Researcher: The target is a bacterial PH domain-containing protein: MSKQSRFLCIGGFLNGSAVKDQGDSFICVENGKQVSYHKKEIFHQDSWHQDYYVCETTTEQQARNWVYDIRTD

The starting antibody Fv, numbered sequentially along each chain, is: VH: EVQLVESGAEVKKPGSSVKVSCKASGYTFRKYNIHWVRQAPGQGLEWMGGIIPILGTTYYAQKFQGRVTITADESTSTAYMELSSLRSEDTAVYYCARSKFGEFTEMDVWGQGTTVTVSS VL: QSALTQPASVSGSLGQSVTISCTGTSSDPLVVDLFSWYQQHPGKAPNLMIYEDKRASGVSNRFSGSKSGNTASLTISGLQAEDEADYYCSSSAAPFTLVFGGGTKLTVL

Here is the predicted structure of the unmutated complex.
């Protein structure tokens, strides 16, 4: 079983940044407004997968499309 | 073969600008970040900034904010760094280097370096 | 990380081991401070040696990386003459910024 020590953030202020394991979710404050990120499992080709932190304002489909763009060669 | 090939050496006068190119080959350009790192004679490495093509964004070290402009042309797989208001202390070798998106400190391929000499 | 501190020089004899340290001055509990190490011979571009604890492709297993708190370490075992070079650590700062340490000159005696 692979273990994951860092997680890419999708959407919001932290889009594209890596964060340490924050559990199932965490809150980021930007301009005095709270924005949450939620851990989501996103599958890659060949059944390989990683967990990502997805901003509350990013749809699941948007997150999958983004991961597809960055992981396909 | 993955390669980054930079433009040739430049000799510039103070107050002018220089634009260095970095042509990528052997990989999917938009999926990798391009960083610009310079090294003055006898000095260490200094990160200047980078471009994240899949996000369409650029980031600059605070020291260079306002003087450096980094761009990319996906149709030619080429990144550019333009440094304006050149001074003698900008004399350095300018490197481009790539990193995988999300692994941005893992600069696994570097250009050969472009020597920029600023003198009157 | 806003700054990375490395010793200016280290030395070791052929066949011995040396460790080069790289210490950051801050820790953001949210953003991962991932360290990398580069080797640079005179007149050449830097070459990625270590990303976190993983060796770059083609890098000898004599090179290893580790991290404790805000300090990353590069250990070179079985020193050889060609290991004489400058070594730089690098770390991220959020979002999408990088810093390099000042570099360490390794002299092989």
């Amino acid at each position: 079983m692979s273990k994951q020590s860092r997680f890419l953030c999708i959407g919001g202020f932290l889009n594209g940044s890596a964060v340490k394991d924050q559990g199932d979710s965490f809150i980021c404050v930007e301009n005095g407004k709270q924005v949450s990120y939620h851990k989501k499992e996103i599958f890659h080709q060949d059944s390989w997968h990683q967990d990502y932190y997805v901003c509350e304002t990013t749809t699941e489909q948007q997150a999958r499309n983004w991961v597809y763009d960055i992981r396909t060669d | 073969e993955v390669q980054l090939v930079e433009s040739g050496a430049e000799v510039k006068k103070p107050g002018s600008s220089v634009k260095v190119s970095c042509k990528a080959s052997g990989y999917t350009f938009r999926k990798y970040n391009i960083h610009w790192v310079r090294q003055a004679p006898g000095q260490g490495l200094e990160w200047m900034g980078g471009i994240i093509p899949i996000l369409g964004t650029t980031y600059y070290a605070q020291k260079f904010q306002g003087r450096v402009t980094i761009t990319a042309d996906e149709s030619t797989s080429t990144a550019y760094m333009e440094l304006s208001s050149l001074r003698s202390e900008d004399t350095a070798v300018y490197y481009c280097a790539r990193s995988k998106f999300g692994e941005f400190t893992e600069m696994d391929v570097w250009g050969q370096g472009t020597t920029v000499t600023v003198s009157s | 990380q806003s700054a990375l501190t490395q010793p200016a020089s280290v030395s070791g004899s052929l066949g011995q081991s040396v460790t080069i340290s790289c210490t950051g001055t801050s820790s953001d509990p949210l953003v991962v401070d991932l360290f990398s190490w580069y080797q640079q011979h005179p007149g050449k571009a830097p070459n990625l040696m270590i990303y976190e604890d993983k060796r770059a492709s083609g890098v000898s297993n004599r090179f290893s990386g580790s991290k404790s708190g805000n300090t990353a370490s590069l250990t070179i075992s079985g020193l050889q003459a060609e290991d004489e070079a400058d070594y730089y650590c690098s770390s991220s700062a959020a979002p999408f910024t990088l810093v390099f340490g000042g570099g360490t000159k390794l002299t092989v005696l």

Modeller: All structures and binding effects here are predicted by computation, not measured in a laboratory.

Researcher: Does light-chain Leu34Met outperform the starting design?

Modeller: No, predicted binding is on par. Leucine rests against target Arg6, while methionine makes no lasting contact, so that packing seems to matter little. The starting design remains the incumbent.

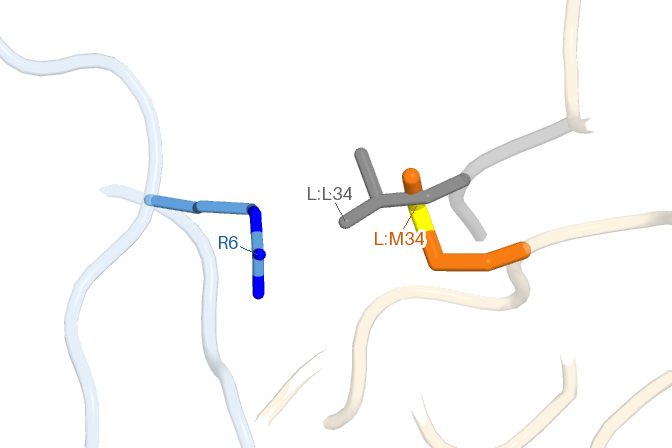
Light-chain Leu34Met beside target Arg6, with the old side chain gray, the new one orange and target residues blue. Only one of the repeated predictions is pictured each time, with dashes for its possible hydrogen bonds; the description keeps to bonds found in a majority of the models.

Researcher: Would heavy-chain Gly102Glu tighten or loosen the grip on the target?

Modeller: Tighten it, by prediction, and this becomes the incumbent. The CDR-H3 position keeps its backbone hydrogen bond to target Arg6 and adds a salt bridge to target Arg71, which glycine cannot offer. Heavy-chain Phe101 also gains contact with target Leu8. These gains probably outweigh a hydrogen bond lost between heavy-chain Lys31 and target Asp69.

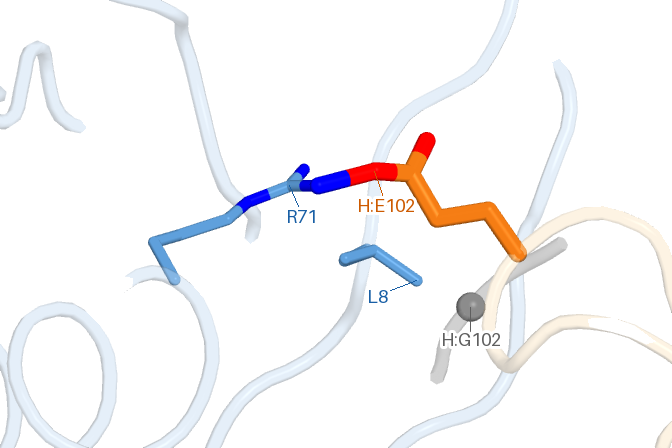
Heavy-chain Gly102Glu with target Leu8 and Arg71.

Researcher: Next door, would heavy-chain Phe101Ile help or hurt?

Modeller: It is predicted to help, and is carried forward. Isoleucine gives up target Trp66 but still meets target Leu8, Gly16 and Ile70. Heavy-chain Lys31 regains its bond to the target's Asp69 backbone, and heavy-chain Ile52 reaches target Gly16. A smaller hydrophobic side chain may let the neighbouring loops settle closer.

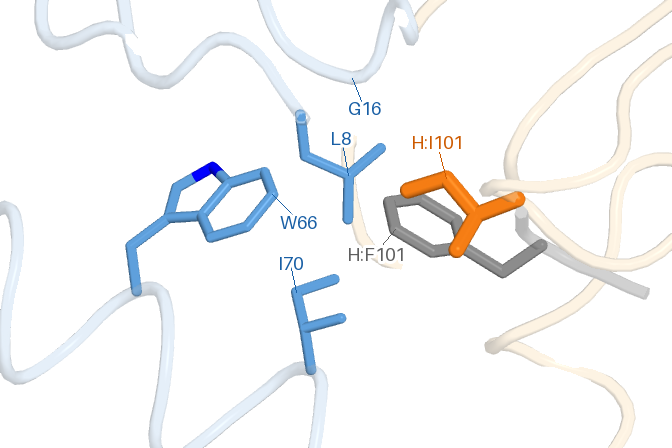
Heavy-chain Phe101Ile with target Leu8, Gly16, Trp66 and Ile70.

Researcher: Give me a call on heavy-chain Ile101Val: keep, cut or indifferent?

Modeller: Cut; predicted binding is far worse. Valine, one carbon shorter, retains target Gly16 but loses Leu8 and Ile70. The salt bridge from heavy-chain Lys31 to target Asp73 also goes. Valine seems too small for this hydrophobic patch.

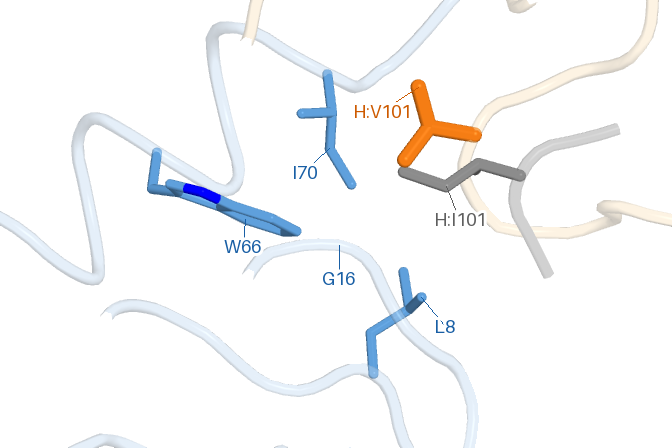
Heavy-chain Ile101Val with target Leu8, Gly16, Trp66 and Ile70.

Researcher: After light-chain Phe96Asn, does the antibody bind more or less avidly?

Modeller: Less avidly, the prediction suggests. The CDR-L3 ring lies across target Leu14, Gly16 and Ser17, whereas asparagine only grazes Ser17. A small polar group apparently cannot replace that broad surface, even though light-chain Pro95 picks up target Val19.

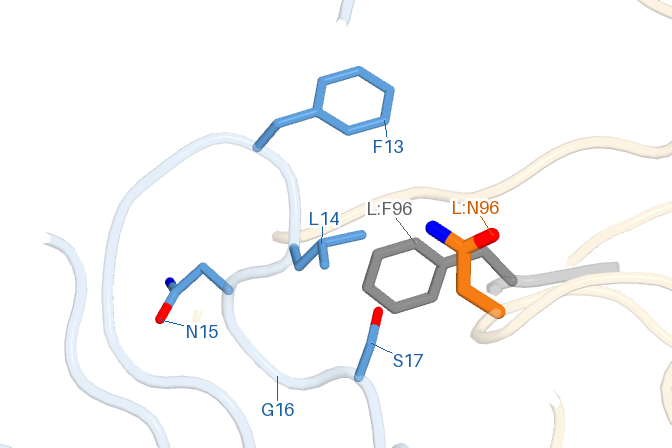
Light-chain Phe96Asn with target residues Phe13 through Ser17.

Researcher: Does light-chain Pro29Ala/Leu30Phe outperform the incumbent?

Modeller: No, it is predicted to underperform by a wide margin. In CDR-L1, position 29 loses its backbone hydrogen bond to target Gln22. Position 30 still touches target Val19 and Gln22, but loses Phe26 and its backbone pairing with Lys20. The loop may need its original shape to make those bonds, though neither mutation can be blamed alone.

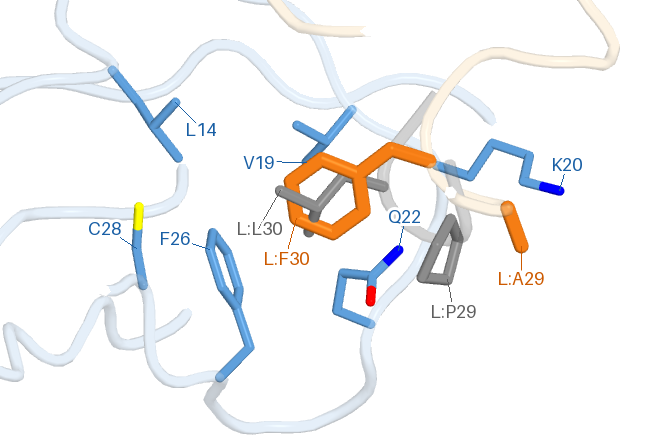
Light-chain Pro29Ala/Leu30Phe with target Val19, Lys20, Gln22 and Phe26.

Researcher: Would heavy-chain Glu102Tyr/light-chain Glu52Asp tighten or loosen the grip?

Modeller: Loosen it greatly, as modelled. Tyrosine lies against target Arg71 without the salt bridge, and the shorter aspartate in CDR-L2 no longer pairs with target Arg6. Losing charge pairing at both arginines is a plausible cause, but this design cannot apportion the cost.

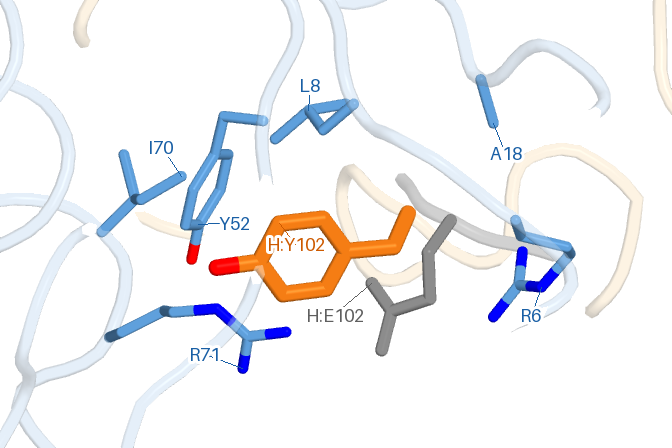
Heavy-chain Glu102Tyr with target Arg6, Leu8, Ile70 and Arg71.

Researcher: Would heavy-chain Lys31Leu help or hurt the interaction?

Modeller: It is expected to hurt badly. This CDR-H1 lysine hydrogen-bonds to the target backbone at Asp69, Ile70 and Thr72, around a helix end, and forms a salt bridge with target Asp73. Leucine keeps the packing against Ile70 and Asp73 but none of the polar bonds, which suggests the charged tip is what matters.

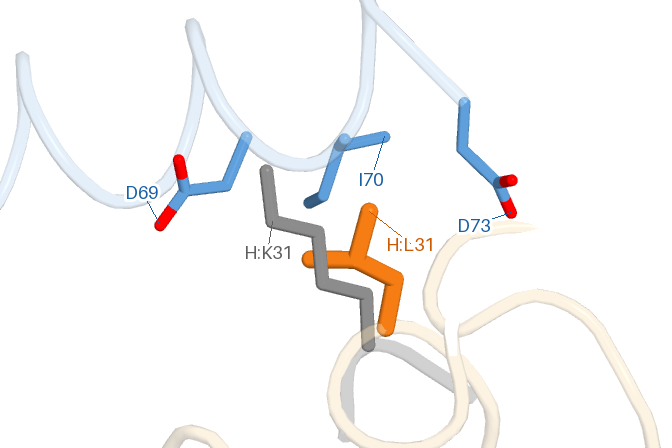
Heavy-chain Lys31Leu with target Asp69, Ile70 and Asp73, the old binder laid onto the new pose.

Researcher: What is your call on heavy-chain Ile52Thr?

Modeller: Cut; computed binding drops steeply. The CDR-H2 isoleucine sits against target Gly16, where the absence of a side chain allows a close approach. Smaller, polar threonine makes no stable contact, and heavy-chain Leu55 loses target Asn15, so Ile52 may also help seat its loop.

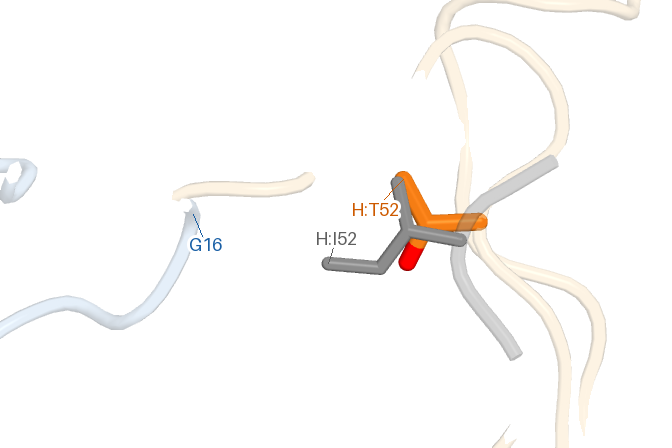
Heavy-chain Ile52Thr with target Gly16.

Researcher: With light-chain Leu34Val/Tyr51Glu, is binding more or less avid?

Modeller: Far less avid, by prediction. Valine preserves the CDR-L1 contact with target Arg6, and the framework glutamate forms a salt bridge with that arginine, which tyrosine only brushes. However, heavy-chain Lys31 loses target Ile70 packing and its Asp73 salt bridge, and heavy-chain Ile52 loses target Gly16. The pair may buy a local gain at the expense of the heavy chain's fit.

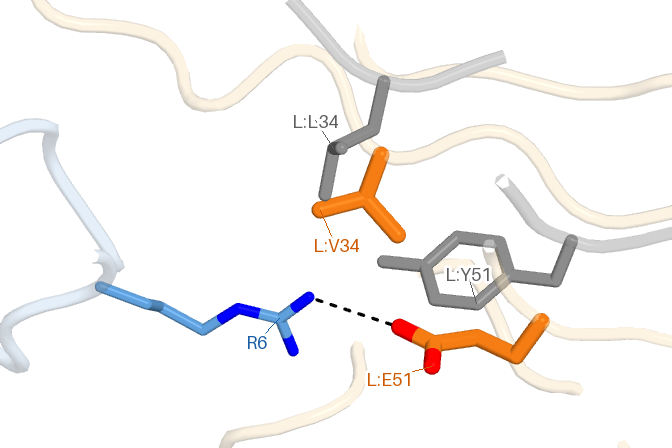
Light-chain Leu34Val/Tyr51Glu with target Arg6.

Researcher: Does heavy-chain Ile52Phe outperform the incumbent?

Modeller: No, it underperforms in the prediction. The ring meets target Ile70 instead of Gly16, while heavy-chain Ile101 gains target Trp66. Taken with threonine, this suggests that covering Gly16 is worth more than these substitute contacts.

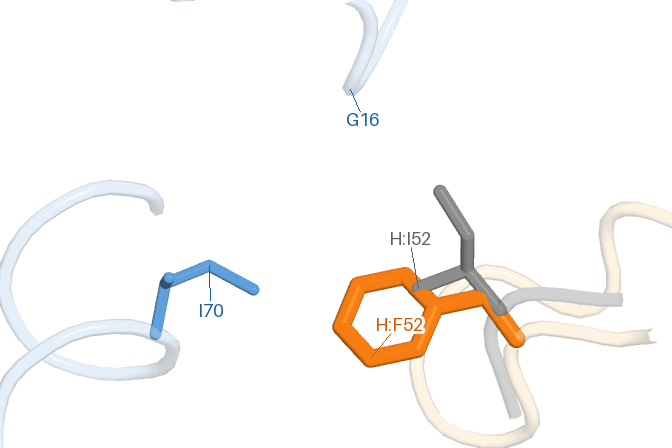
Heavy-chain Ile52Phe with target Gly16 and Ile70.

Researcher: Would heavy-chain Lys31Tyr tighten or loosen the hold?

Modeller: Loosen it sharply, as computed. No reliable bound arrangement emerges, so the new contacts are unknown. Tyrosine lacks the charge that pairs lysine with target Asp73, an explanation that would also fit leucine.

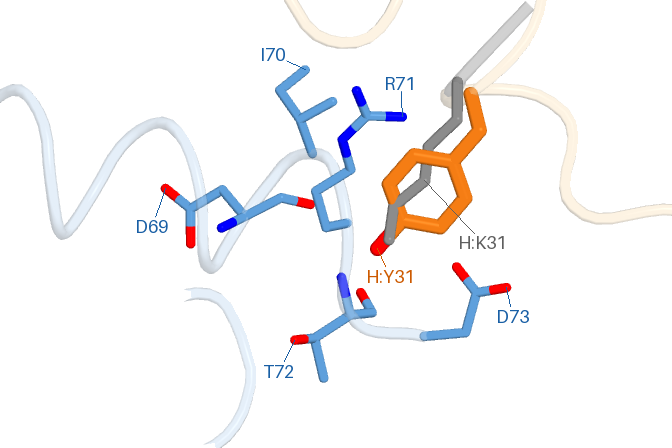
Heavy-chain Lys31Tyr with target Asp69 through Asp73, the variant laid onto the earlier design's pose.

Researcher: Would heavy-chain Glu102Tyr on its own help or hurt?

Modeller: Hurt, and heavily, the prediction says. Tyrosine keeps target Leu8, adds Gly16 and hydrogen-bonds to Asn15, but forfeits the Arg71 salt bridge. Heavy-chain Lys31 also loses its bridge to target Asp73. The added contacts seem a poor trade for charge pairing. This mutation could account for the earlier paired result, leaving the effect of light-chain Glu52Asp unresolved.

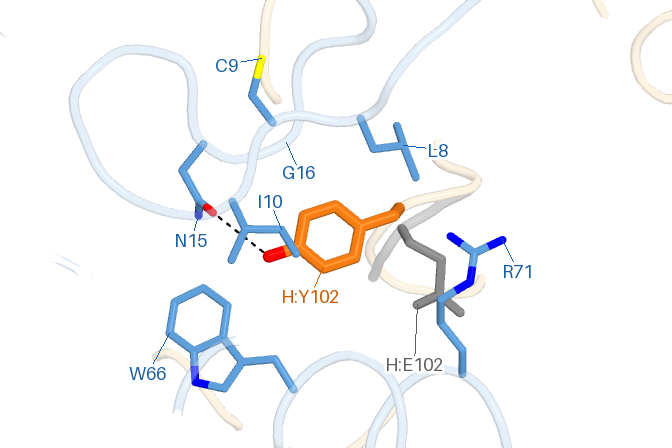
Heavy-chain Glu102Tyr with target Leu8, Asn15, Gly16 and Arg71, the old binder laid onto the new pose.

Researcher: Light-chain Val32Glu/Leu34Ala: keep, cut or indifferent?

Modeller: Keep; predicted binding improves, making this the incumbent. In CDR-L1, valine touches target Arg6, Val19 and Lys20; glutamate stays against Lys20 and forms a salt bridge with Arg6. Alanine scarcely reaches that arginine, while light-chain Tyr51 now hydrogen-bonds to it. Heavy-chain Thr57 also bonds to the target's Asn15 backbone, though heavy-chain Lys31 loses its bond to target Asp69. Arg6 may prefer these polar partners, but the credit belongs to the pair.

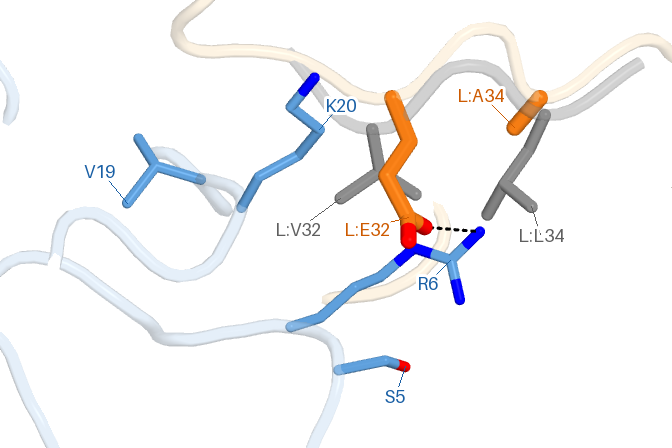
Light-chain Val32Glu/Leu34Ala with target Ser5, Arg6, Val19 and Lys20.

Researcher: On this incumbent, does heavy-chain Ile101Val make binding more or less avid?

Modeller: Less avid, as modelled. Both side chains touch target Leu8 and Gly16, so their own contacts do not explain it. Heavy-chain Lys31 loses its hydrogen bond to the target's Ile70 backbone, perhaps reflecting a shift in fit.

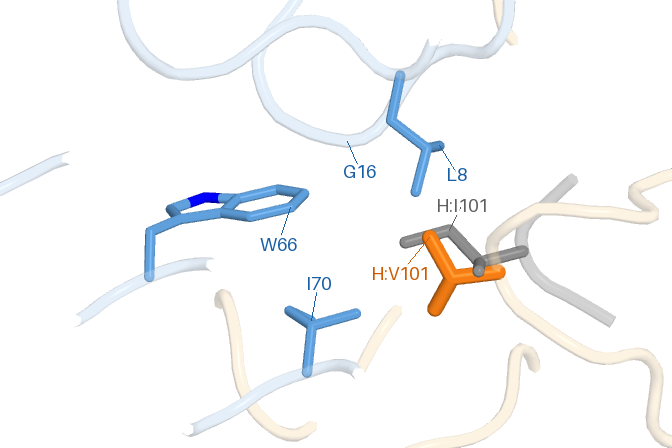
Heavy-chain Ile101Val with target Leu8, Gly16, Trp66 and Ile70.

Researcher: Does heavy-chain Ile52Asp/light-chain Tyr51Asp outperform the incumbent?

Modeller: No, predicted binding falls far short, and the complex is too uncertain to read contacts from. The mutations replace the nonpolar side chain on target Gly16 and the tyrosine bonded to target Arg6 with short, charged groups. Either or both could be responsible.

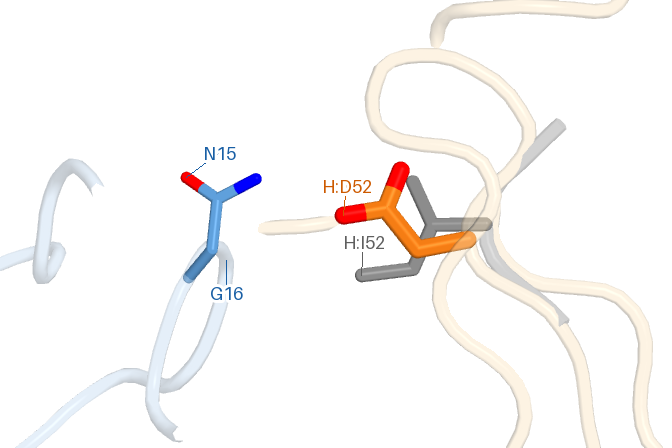
Heavy-chain Ile52Asp with target Asn15 and Gly16, the variant laid onto the earlier design's pose.

Researcher: Would light-chain Phe96Pro tighten or loosen the grip?

Modeller: It is expected to loosen it greatly. Like asparagine, proline gives up target Leu14 and Gly16 and only skims Ser17. Heavy-chain Lys31 also lets go of target Ile70. Both substitutions point to a need for the broad ring, and proline may additionally distort CDR-L3.

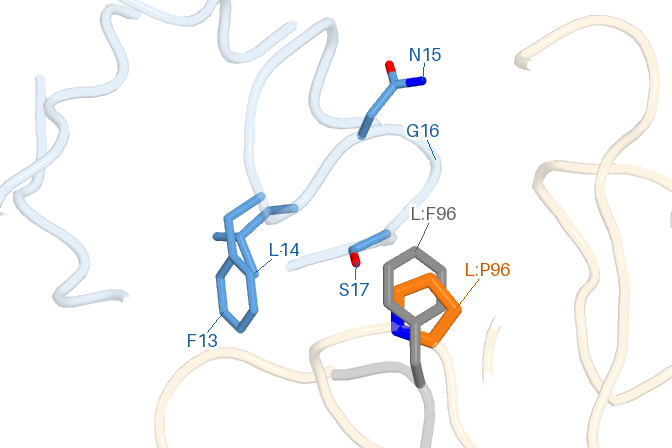
Light-chain Phe96Pro with target residues Phe13 through Ser17.

Researcher: Would heavy-chain Glu102Asp help or hurt?

Modeller: Neither, really; predicted binding is about the same, so glutamate stays. Aspartate preserves both the contact with target Leu8 and the salt bridge to target Arg71. Set against glycine and tyrosine, this suggests negative charge matters more than exact length.

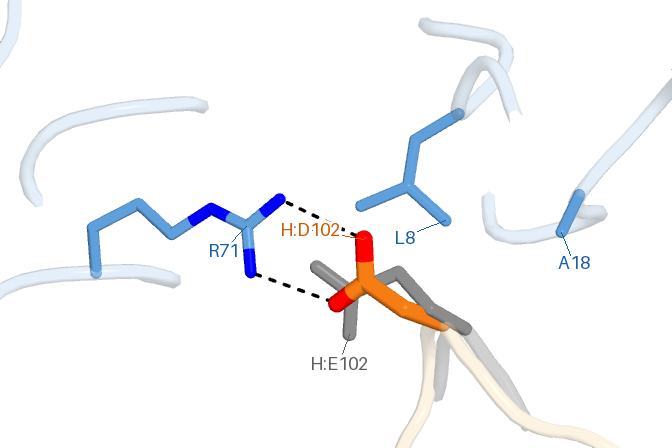
Heavy-chain Glu102Asp with target Leu8, Ala18 and Arg71.

Researcher: Which design is best overall?

Modeller: The one carrying heavy-chain Phe101Ile/Gly102Glu and light-chain Val32Glu/Leu34Ala. It is predicted to bind far better than the start, with moderate confidence in its modelled interface. Its sequence is: VH: EVQLVESGAEVKKPGSSVKVSCKASGYTFRKYNIHWVRQAPGQGLEWMGGIIPILGTTYYAQKFQGRVTITADESTSTAYMELSSLRSEDTAVYYCARSKIEEFTEMDVWGQGTTVTVSS VL: QSALTQPASVSGSLGQSVTISCTGTSSDPLVEDAFSWYQQHPGKAPNLMIYEDKRASGVSNRFSGSKSGNTASLTISGLQAEDEADYYCSSSAAPFTLVFGGGTKLTVL

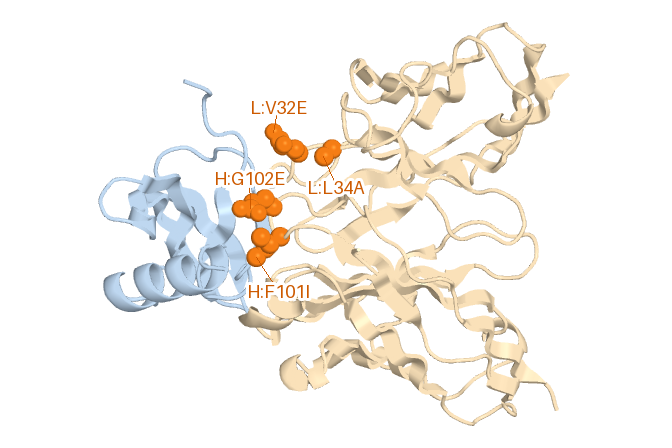
The whole final complex, with the target pale blue, the binder pale orange and side chains that differ from the start as orange spheres.

Researcher: What does this target want from a binder?

Modeller: The predictions favor matched charges around a closely fitted hydrophobic patch. Target Arg71 takes glutamate or aspartate at heavy-chain 102. Target Arg6 is held by heavy-chain Glu103 and light-chain Glu32, Tyr51 and Glu52, with alanine accommodated at light-chain 34. Target Asp73 and the nearby backbone favor lysine at heavy-chain 31 over leucine or tyrosine.

Around target Leu8 and Gly16, size matters: isoleucine is preferred at heavy-chain 52 and 101 over the larger and smaller residues tried. Light-chain 96 favors phenylalanine across target Leu14, Gly16 and Ser17, and light-chain Pro29 and Leu30 are best kept together for their backbone bonds.

The predictions argue against removing those charge partners, shrinking the favored hydrophobic side chains, or accepting a new contact, even a salt bridge, that comes at the cost of contacts across the rest of the interface.